The binder covers a mostly helical surface on a bacterial triosephosphate isomerase, the glycolytic enzyme that interconverts two three-carbon sugar phosphates. This surface is mixed: phenylalanine and isoleucine side chains offer greasy patches, while lysines and an arginine set positive charge around them. The binder is a small protein of 63 residues that meets this surface with two helices and the loop between them. Nothing here has been tested at the bench; the structures and every effect on binding are a model's predictions.

Target, triosephosphate isomerase: MKKIIIANWKMNPKTLKEAKRLFKDTQKFAGEHKNAEIIVCPPFVYLPEIFGGKKFGNLRLGAQDCFWQNEGAYTGEISPAMLKNLKVNYVIIGHSERRVNLGETDEMINKKIRMALKEKFKVIFCVGERKRDEAGDYFNFLKKEIETGLSQTPSDLLNGLLIAYEPIWAISSGKNAKADTPDDLFKTVIFIRKVFAGMFGKSSAFSVPILYGGSVNQQNAKRFLEIEGIRGLLVGGASLSSKKFADIISAVAAGT

Starting design: MKTPEEILKELREKIRELYNQLEEINFKDPNLQDEYFKTADEILDVAEEIDKTVREARKEARQ

Backbone model:
């Protein structure tokens, strides 16, 4: 199965000219590595100008969010219908920055996921513990995020779901923390599969791709991609350098 | 009586063996999925013991 590499541009770059250049360079490198599926998620404002209505080989476009209604009195929101009209079929939902900075709740995320899956989007559902404190009970936090976020989701819609694990405490780690270790990731993959087995049955636990969305760069990408159960990466800051992102994509192509 | 370092060495060896067992289980075979999750539960239990042992060792080192 192909590995999945997602470029989350976040709130970047500042200009359309830079966005078009970054996309063009990324598209070139994606075309050189057909053994991976590449998804680029720019800010909404760049999607119409980048897409142009064409397919890009192994490259796909995604959005960084969507609302849980197709239209209506929701000033500022972007609907699944709007994104489908632009031929955008991937959407990031529940990203840690939205939870932390914008107060996005598990209940809001659940509504977004269910609507996006119903509209046949591929949903990149971001989960991850915010802190690792008292009694080391962070797996229960992760379990609650998954259970609440996927509450009332029909099992026949899971083929549109990807899980991106973002260890938020690892992103803001202190001077001595090694938050992004492969052994810790493997334990988390096992745990996520266990949660899915409890919710949707044992066979479903292995059909949903699990991606790593922590601090990924060109030096560590290969180690995370080699972990059993990791189908790919959600890349933030490194995706804003075409050179760094190309090196991450090349780690997939070197895979043995 | 074992030291925390000796306990951690044994637990890390045990979890490594369990990782190897888990990677060899063909989970596409429905008859082996129960074995997969049984081994997964053992891994999570050992990981919890490692965490507890590390916390206790760090508490003693601060004295």
């Amino acid at each position: 199965m192909k590995k999945i590499i997602i470029a989350n541009w976040k709130m970047n770059p500042k200009t359309l000219k830079e966005a078009k250049r970054l996309f063009k360079d990324t598209q070139k490198f994606a075309g050189e590595h057909k053994n991976a599926e590449i998804i680029v998620c720019p800010p909404f404002v760049y999607l119409p100008e980048i897409f142009g209505g064409k397919k890009f080989g192994n490259l796909r476009l995604g959005a960084q969010d969507c609302f849980w209604q197709n239209e209506g009195a929701y000033t500022g929101e972007i609907s699944p219908a709007m994104l489908k009209n632009l031929k955008v079929n991937y959407v990031i939902i529940g990203h840690s920055e939205r939870r932390v900075n914008l107060g996005e709740t598990d209940e809001m995320i659940n509504k977004k996921i269910r609507m996006a899956l119903k509209e046949k989007f591929k949903v990149i559902f971001c989960v991850g513990e915010r802190k690792r404190d008292e009694a080391g009970d962070y797996f229960n936090f992760l379990k609650k995020e998954i259970e609440t976020g996927l509450s009332q989701t029909p099992s026949d819609l899971l083929n549109g779901l990807l899980i991106a694990y973002e260890p938020i405490w690892a992103i803001s780690s202190g001077k001595n923390a090694k938050a992004d270790t492969p052994d810790d990731l493997f334990k988390t993959v096992i745990f996520i599969r266990k949660v899915f087995a409890g919710m949707f049955g044992k066979s479903s636990a292995f059909s949903v791709p699990i991606l790593y969305g922590g601090s990924v760069n060109q030096q560590n990408a290969k180690r995370f991609l080699e972990i059993e159960g990791i189908r790919g990466l959600l890349v933030g800051g490194a995706s804003l350098s075409s050179k760094k992102f190309a090196d991450i994509i090349s780690a997939v192509a070197a895979g043995t | 009586m074992k030291t925390p370092e000796e306990i951690l060495k044994e637990l890390r060896e045990k979890i490594r063996e369990l990782y190897n067992q888990l990677e060899e289980i063909n989970f596409k075979d429905p008859n082996l999925q129960d074995e997969y999750f049984k081994t997964a539960d053992e891994i999570l239990d050992v990981a919890e013991e490692i965490d507890k042992t590390v916390r206790e060792a760090r508490k003693e080192a601060r004295q």

In the starting design, the binder's first helix sets Tyr19 and Leu22 against the target's Phe186, and Leu22 also reaches Ile190. The loop places Phe27 on the target's Phe206. The second helix carries most of the rest: Gln33, Asp34, Tyr36, Phe37, Asp41, Ile43, Leu44 and Ala47. Asp34 and Asp41 form salt bridges with the target's Lys202 and Lys194. This design is the first incumbent.

## Trial 1: histidine in place of Ala47

The change falls on the second helix of the binder. Predicted binding is far weaker, and the incumbent stays. Ala47 rests its small side chain on the target's Lys187. With histidine there, the model finds no reliable placement for the binder, so the new contacts cannot be read. A likely reason is size: histidine is much bulkier than alanine and may not fit where Ala47 sits.

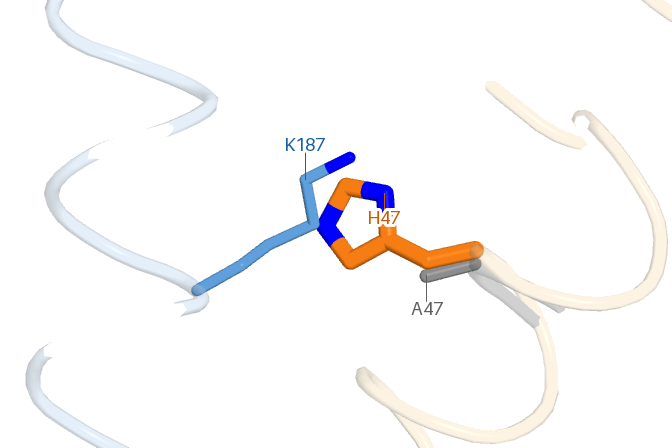
Histidine (orange) in place of Ala47 (gray), laid onto the earlier design's pose, with the target's Lys187 in blue. Throughout, dashed lines are the polar contacts of just the one model drawn; the text goes by what most predictions agree on, which may be fewer bonds.

## Trial 2: tyrosine in place of Phe27, asparagine in place of Asp41

One change is in the loop, the other on the second helix. Together they make a far poorer predicted binder, and neither is kept. Phe27 lies against the target's Phe206, and Asp41 holds a salt bridge with Lys194. The model no longer docks the variant with confidence. Asparagine has no charge, so loss of the salt bridge is a plausible part of the damage, but the pair does not show how much each change costs.

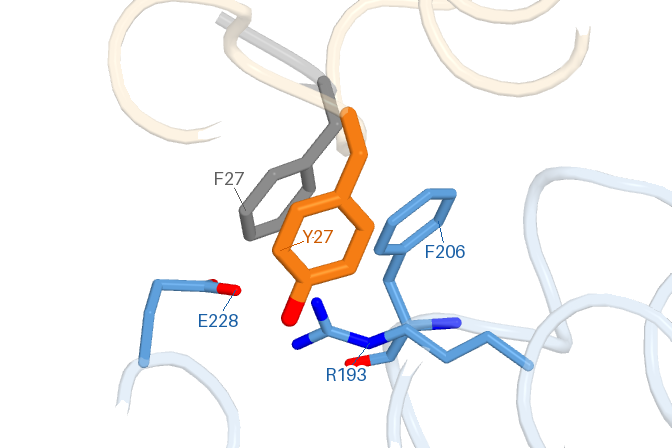
Tyrosine in place of Phe27, laid onto the earlier design's pose, near the target's Arg193, Phe206 and Glu228.

## Trial 3: leucine in place of Tyr36, glutamate in place of Ala47

Both changes are on the second helix. The variant is a poorer predicted binder than the incumbent, which remains the starting design. Tyr36 hydrogen-bonds to the target's Arg193 and packs against both Arg193 and Phe206; Ala47 touches Lys187. No trustworthy pose emerges for the new pair. Leucine has neither an aromatic ring nor a polar group, which may explain some of the loss. Glutamate could in principle attract Lys187, yet any such gain does not rescue the design.

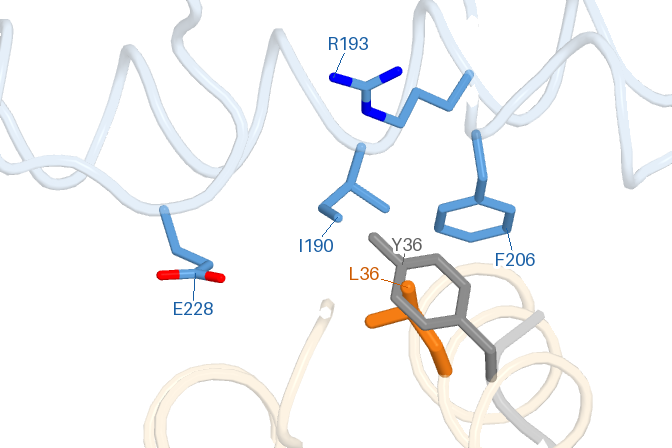
Leucine in place of Tyr36, with the target's Ile190, Arg193, Phe206 and Glu228.

## Trial 4: tyrosine in place of Phe27, phenylalanine in place of Ala40

The loop change from trial 2 returns, now beside a change on the second helix. Predicted binding is far weaker, and both changes are dropped. Phe27 packs against the target's Phe206, whereas Ala40 makes only marginal contact with Ile190. The variant's position on the target is left uncertain. Phenylalanine is far larger than alanine, so crowding at position 40 is a reasonable suspicion, though tyrosine at position 27 could also contribute.

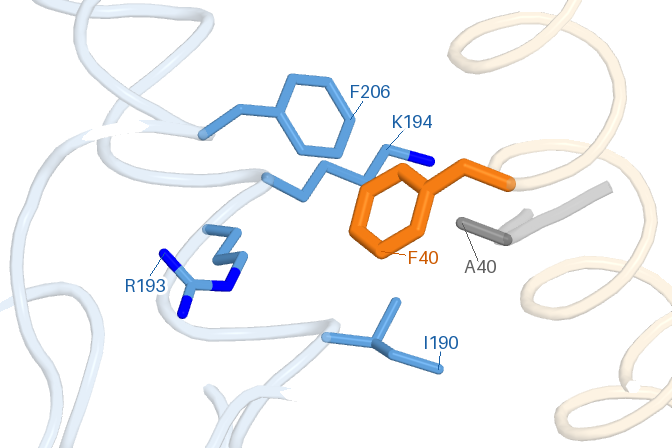
Phenylalanine in place of Ala40, with the target's Ile190, Arg193, Lys194 and Phe206.

## Trial 5: methionine in place of Phe37

This single change is in the middle of the second helix. It produces a far poorer predicted binder, so Phe37 stays. In the incumbent, Phe37 spans much of the target surface, touching Arg193, Lys194, Ala197, Lys202 and Phe206. With methionine, the model cannot settle how the binder sits. Methionine is greasy but not aromatic, which suggests that the flat ring matters here, not just hydrophobic character.

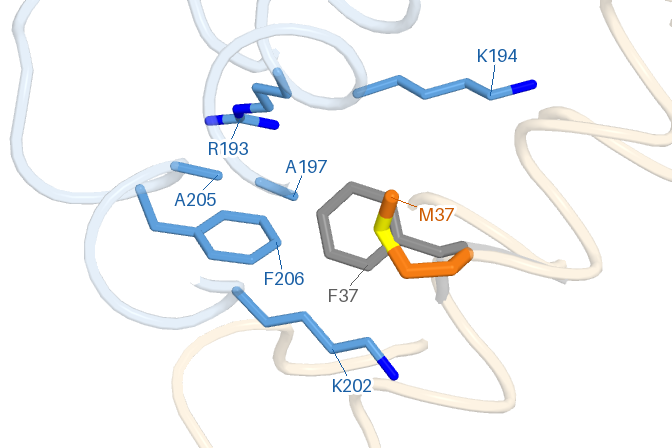
Methionine in place of Phe37, laid onto the earlier design's pose, among the target's Arg193, Lys194, Ala197, Lys202, Ala205 and Phe206.

## Trial 6: leucine in place of Pro4

Pro4 lies near the start of the first helix. Changing it weakens predicted binding by a large margin, and the incumbent is unchanged. Pro4 has no lasting contact with the target, and the variant has no dependable pose to examine. The contacts therefore offer no explanation for this result.

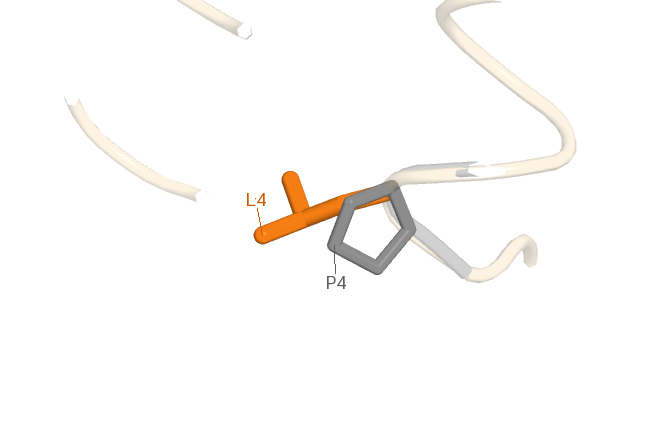
Leucine in place of Pro4, laid onto the earlier design's pose, with no target residue close enough to be drawn.

## Trial 7: aspartate in place of Leu44, glycine in place of Ala47

Both changes are on the second helix. The variant is a poorer predicted binder, and neither change is carried forward. Leu44 packs against the target's Phe139 and Phe191, while Ala47 rests on Lys187. The predicted placement becomes unreliable. Aspartate is charged and poorly suited to two phenylalanines, a likely contributor, although the loss of Ala47's methyl group cannot be separated from it.

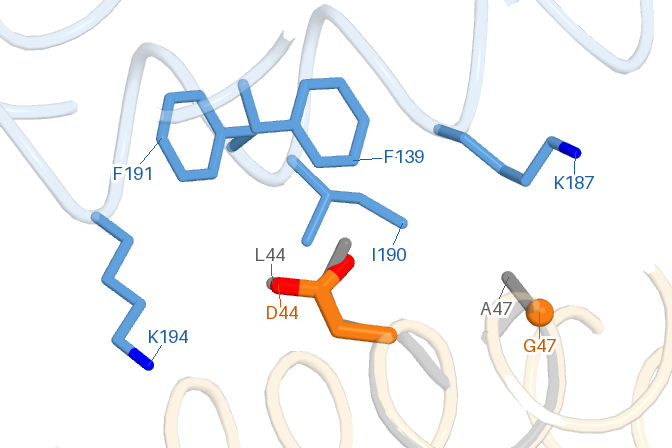
Aspartate in place of Leu44 and glycine in place of Ala47, laid onto the earlier design's pose, near the target's Phe139, Lys187, Ile190, Phe191 and Lys194.

## Trial 8: tyrosine in place of Leu22

This change stands alone on the first helix. Predicted binding falls steeply, and Leu22 is retained. Leu22 fills a greasy contact with the target's Phe186 and Ile190. The tyrosine version gives no pose that can be relied on. Tyrosine is larger and carries a polar hydroxyl, so it may be a poor match for a spot occupied by a compact aliphatic side chain.

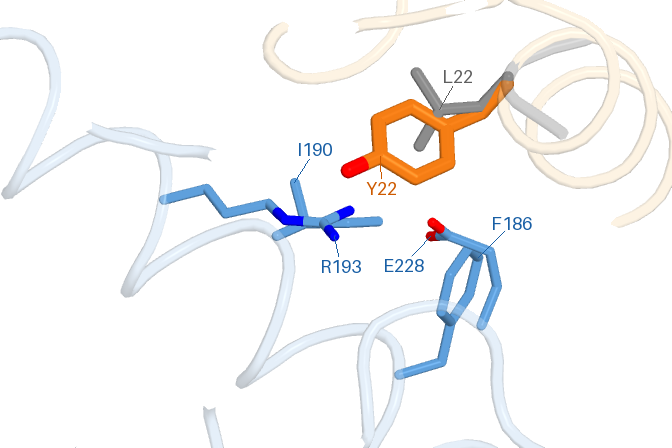
Tyrosine in place of Leu22, laid onto the earlier design's pose, with the target's Phe186, Ile190, Arg193 and Glu228.

## Trial 9: threonine in place of Gln33, methionine in place of Leu44

Two positions on the second helix change at once. The result is a far poorer predicted binder, and the starting design is still the incumbent. Gln33 packs on the target's Lys202 and Phe206 and hydrogen-bonds to Ser203; Leu44 packs on Phe139 and Phe191. The model cannot place the variant securely. Threonine is shorter than glutamine and may reach less of this surface, but the cost of each change remains unresolved.

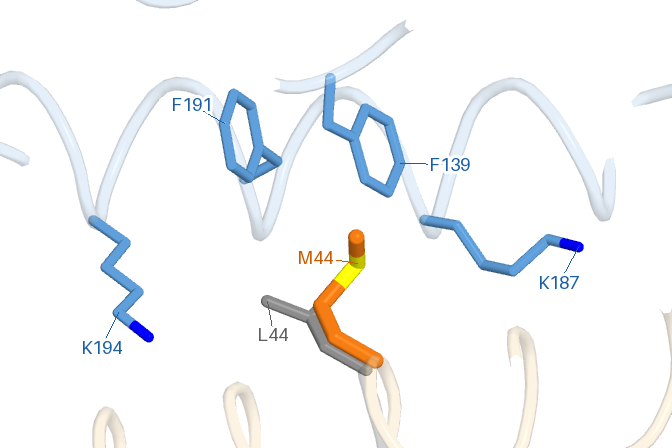
Methionine in place of Leu44, laid onto the earlier design's pose, with the target's Phe139, Lys187, Phe191 and Lys194.

## Trial 10: glutamine in place of Arg12, histidine in place of Phe27

One change is on the first helix, the other in the loop. Predicted binding is stronger, and the design with Gln12 and His27 becomes the incumbent. Position 12 has no steady contact with the target before or after. His27 keeps the packing on the target's Phe206 and adds a hydrogen bond to Glu228. Histidine is both aromatic and polar, which plausibly suits this mixed spot, though the gain belongs to the pair as tested.

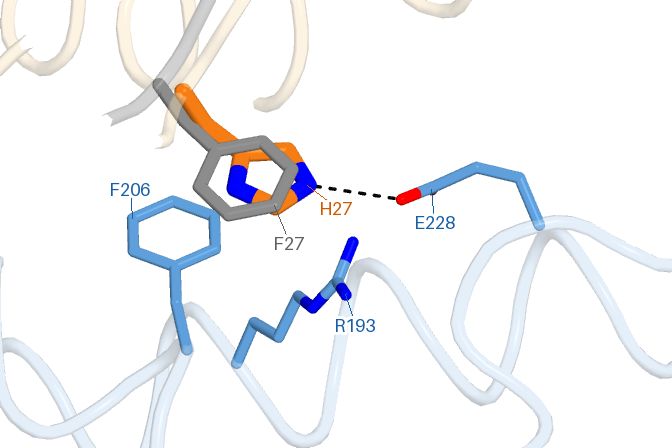
Histidine in place of Phe27, with the target's Arg193, Phe206 and Glu228.

## Trial 11: proline in place of His27, leucine in place of Gln33

These changes affect the loop and the start of the second helix's contact surface. Predicted binding is about the same, so the incumbent keeps His27 and Gln33. Pro27 still touches the target's Phe206 but loses the hydrogen bond to Glu228. Leu33 packs on Lys202, Ser203 and Phe206, giving up Gln33's side-chain hydrogen bond to the backbone of Ser203. Tyr36 also loses its packing on Arg193. Perhaps leucine's greasy contact offsets some losses; the contacts alone do not settle it.

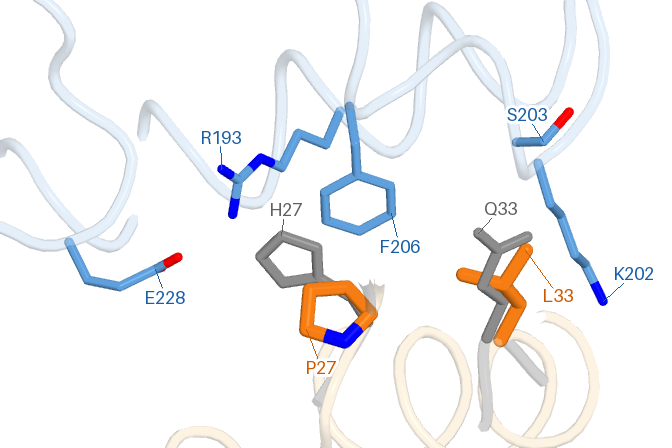
Leucine in place of Gln33 and proline in place of His27, with the target's Arg193, Lys202, Ser203, Phe206 and Glu228.

## Trial 12: aspartate in place of Glu23, threonine in place of Ala47

The first helix and the second each receive one change. The variant is a poorer predicted binder and is set aside. Glu23 packs against the target's Phe186; Asp23 only grazes Phe186 and Glu228. Thr47 keeps the contact with Lys187. Elsewhere, Tyr19 gains contact with Lys187 and Leu44 with Lys194, but these additions do not prevent the decline. Aspartate's shorter side chain may explain the weakened contact at position 23, while the share due to Thr47 is unknown.

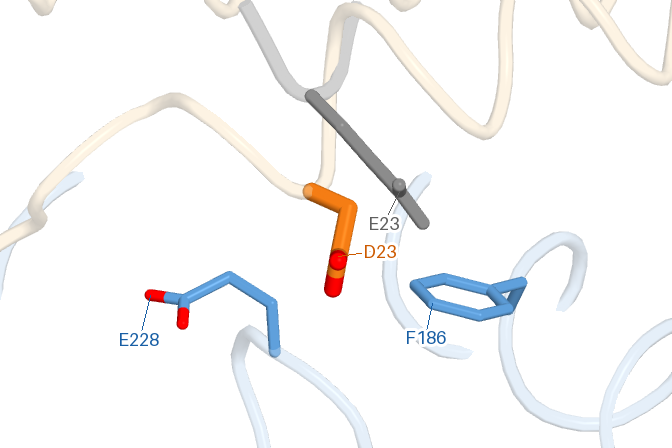
Aspartate in place of Glu23, with the target's Phe186 and Glu228.

## Trial 13: glutamine in place of Tyr36

Position 36 is now changed on its own. Predicted binding is far weaker, and Tyr36 remains in the incumbent. That tyrosine combines a hydrogen bond to the target's Arg193 with packing on Arg193 and Phe206. The variant yields no clear docked arrangement. Glutamine can form hydrogen bonds but has no ring, so polarity alone does not appear to replace tyrosine.

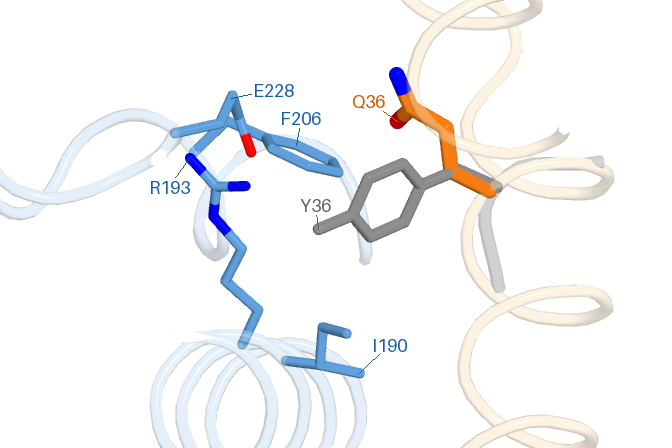
Glutamine in place of Tyr36, laid onto the earlier design's pose, with the target's Ile190, Arg193, Phe206 and Glu228.

## Trial 14: arginine in place of Glu23

This single change is on the first helix. It gives a better predicted binder, and Arg23 joins Gln12 and His27 in the incumbent. Both Glu23 and Arg23 pack against the target's Phe186, so the list of contacts does not itself account for the gain. One possibility is that arginine's longer side chain covers the ring more fully.

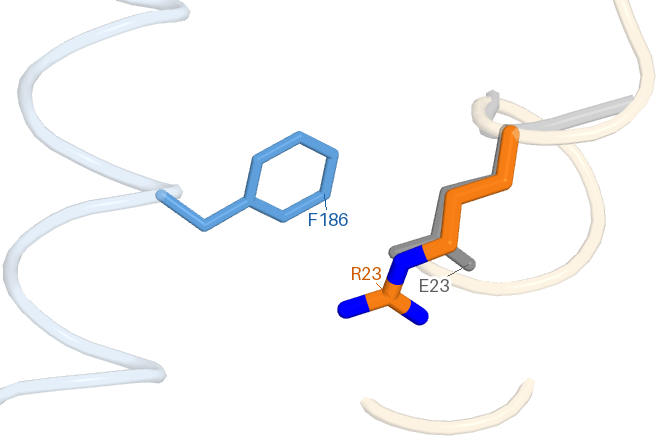
Arginine in place of Glu23, beside the target's Phe186.

## Trial 15: arginine in place of Gln33, threonine in place of Ile43

Both changes are on the second helix. Predicted binding is essentially level with the incumbent, which is kept. Gln33 packs on the target's Lys202 and Phe206 and hydrogen-bonds to Ser203. Arg33 packs on Ser203 and Phe206 but no longer on Lys202, perhaps because like charges repel. Ile43 packs on Ile190, a contact that Thr43 almost loses. These shifts produce no clear net effect.

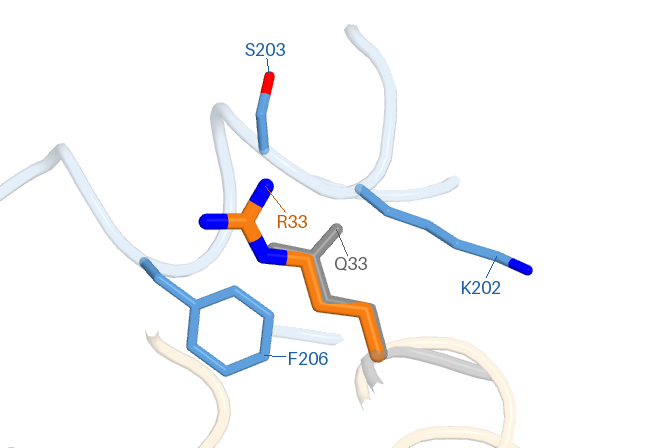
Arginine in place of Gln33, with the target's Lys202, Ser203 and Phe206.

## Trial 16: glutamate in place of Arg23, phenylalanine in place of His27

Both positions return to their starting residues, leaving Gln12 as the only difference from the starting design. The variant is a poorer predicted binder, so Arg23 and His27 stay. Glu23 has only slight contact with the target's Phe186. Phe27 packs on Phe206 and Glu228 but lacks histidine's hydrogen bond to Glu228. Trial 14 isolates a benefit from Arg23, so losing it probably matters here; how much His27 adds remains open.

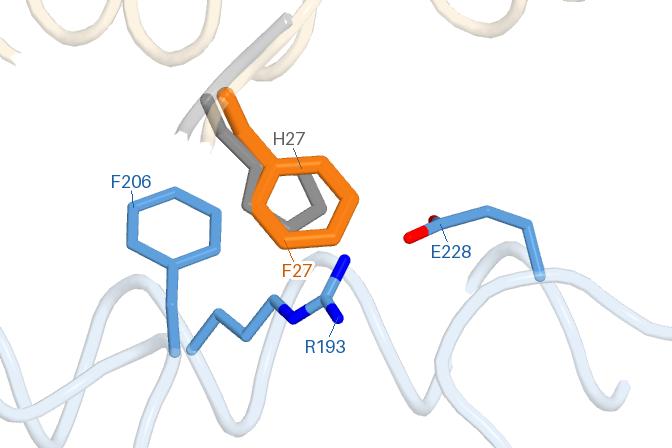
Phenylalanine in place of His27, with the target's Arg193, Phe206 and Glu228.

## Trial 17: isoleucine in place of Leu22, lysine in place of Glu48

One change is on the first helix and one on the second. Predicted binding is stronger, and both changes enter the incumbent. Ile22 keeps Leu22's packing on the target's Phe186 and Ile190. Position 48 has no steady target contact with either residue. The contacts do not explain the gain, and the pair leaves its source undivided.

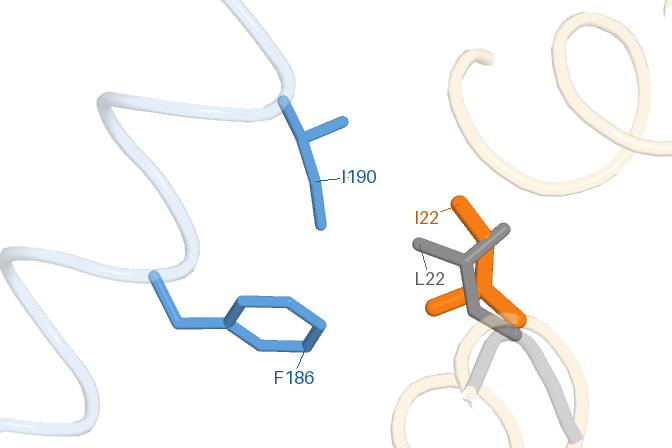
Isoleucine in place of Leu22, with the target's Phe186 and Ile190.

## The final design

The incumbent after trial 17 is the best design overall. It carries Gln12, Ile22, Arg23, His27 and Lys48, and its predicted binding is far stronger than that of the starting design.

Final design: MKTPEEILKELQEKIRELYNQIREINHKDPNLQDEYFKTADEILDVAKEIDKTVREARKEARQ

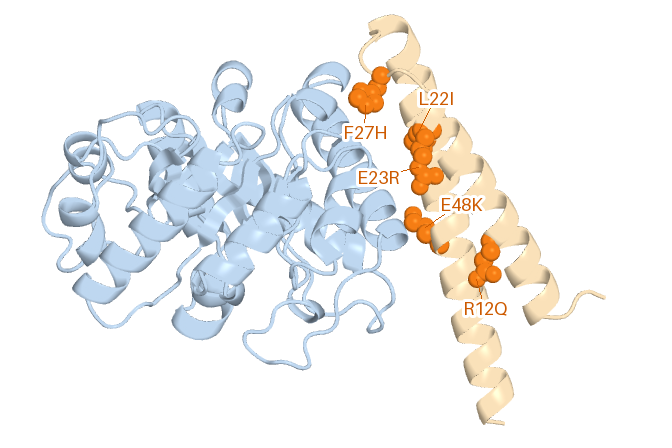
The whole final complex, with the target in pale blue, the binder in pale orange and the side chains that differ from the start as orange spheres.

## What this target wants from a binder

The predictions favor a second helix with aromatic side chains at its center. Phe37 spans Arg193, Lys194, Ala197, Lys202, Ala205 and Phe206 on the target, and methionine is a poor substitute. Tyr36 pairs a ring with a hydrogen bond to Arg193; glutamine alone fails to replace it, and leucine fares poorly in a paired change.

Around these rings, acids suit the target's lysines. Asp34 pairs with Lys202 and Asp41 with Lys194. Keeping both is sensible, although Asp34 is never varied and Asp41 is tested only alongside another change.

Greasy contacts need compact aliphatic side chains. At position 22, facing Phe186 and Ile190, leucine and isoleucine both serve, while tyrosine is strongly disfavored. Leu44 suits Phe139 and Phe191; aspartate and methionine both appear in weaker designs, each with a companion change.

On the first helix, Arg23 is favored over glutamate beside Phe186, and the shorter aspartate also appears in a weaker design. In the loop, His27 can meet both Phe206 and Glu228, but its separate value is unproven, and proline appears in a design that is about level. Position 33 seems tolerant: leucine and arginine each occur in paired changes that make little difference, though threonine occurs in a much weaker pair.

The clearest thing to avoid is histidine at position 47, where alanine is the safer choice. Phenylalanine at position 40 is also suspect, with less certainty. Finally, Pro4 deserves to be left alone even though it does not touch the target: replacing it with leucine is predicted to be very costly, for reasons the contacts do not reveal.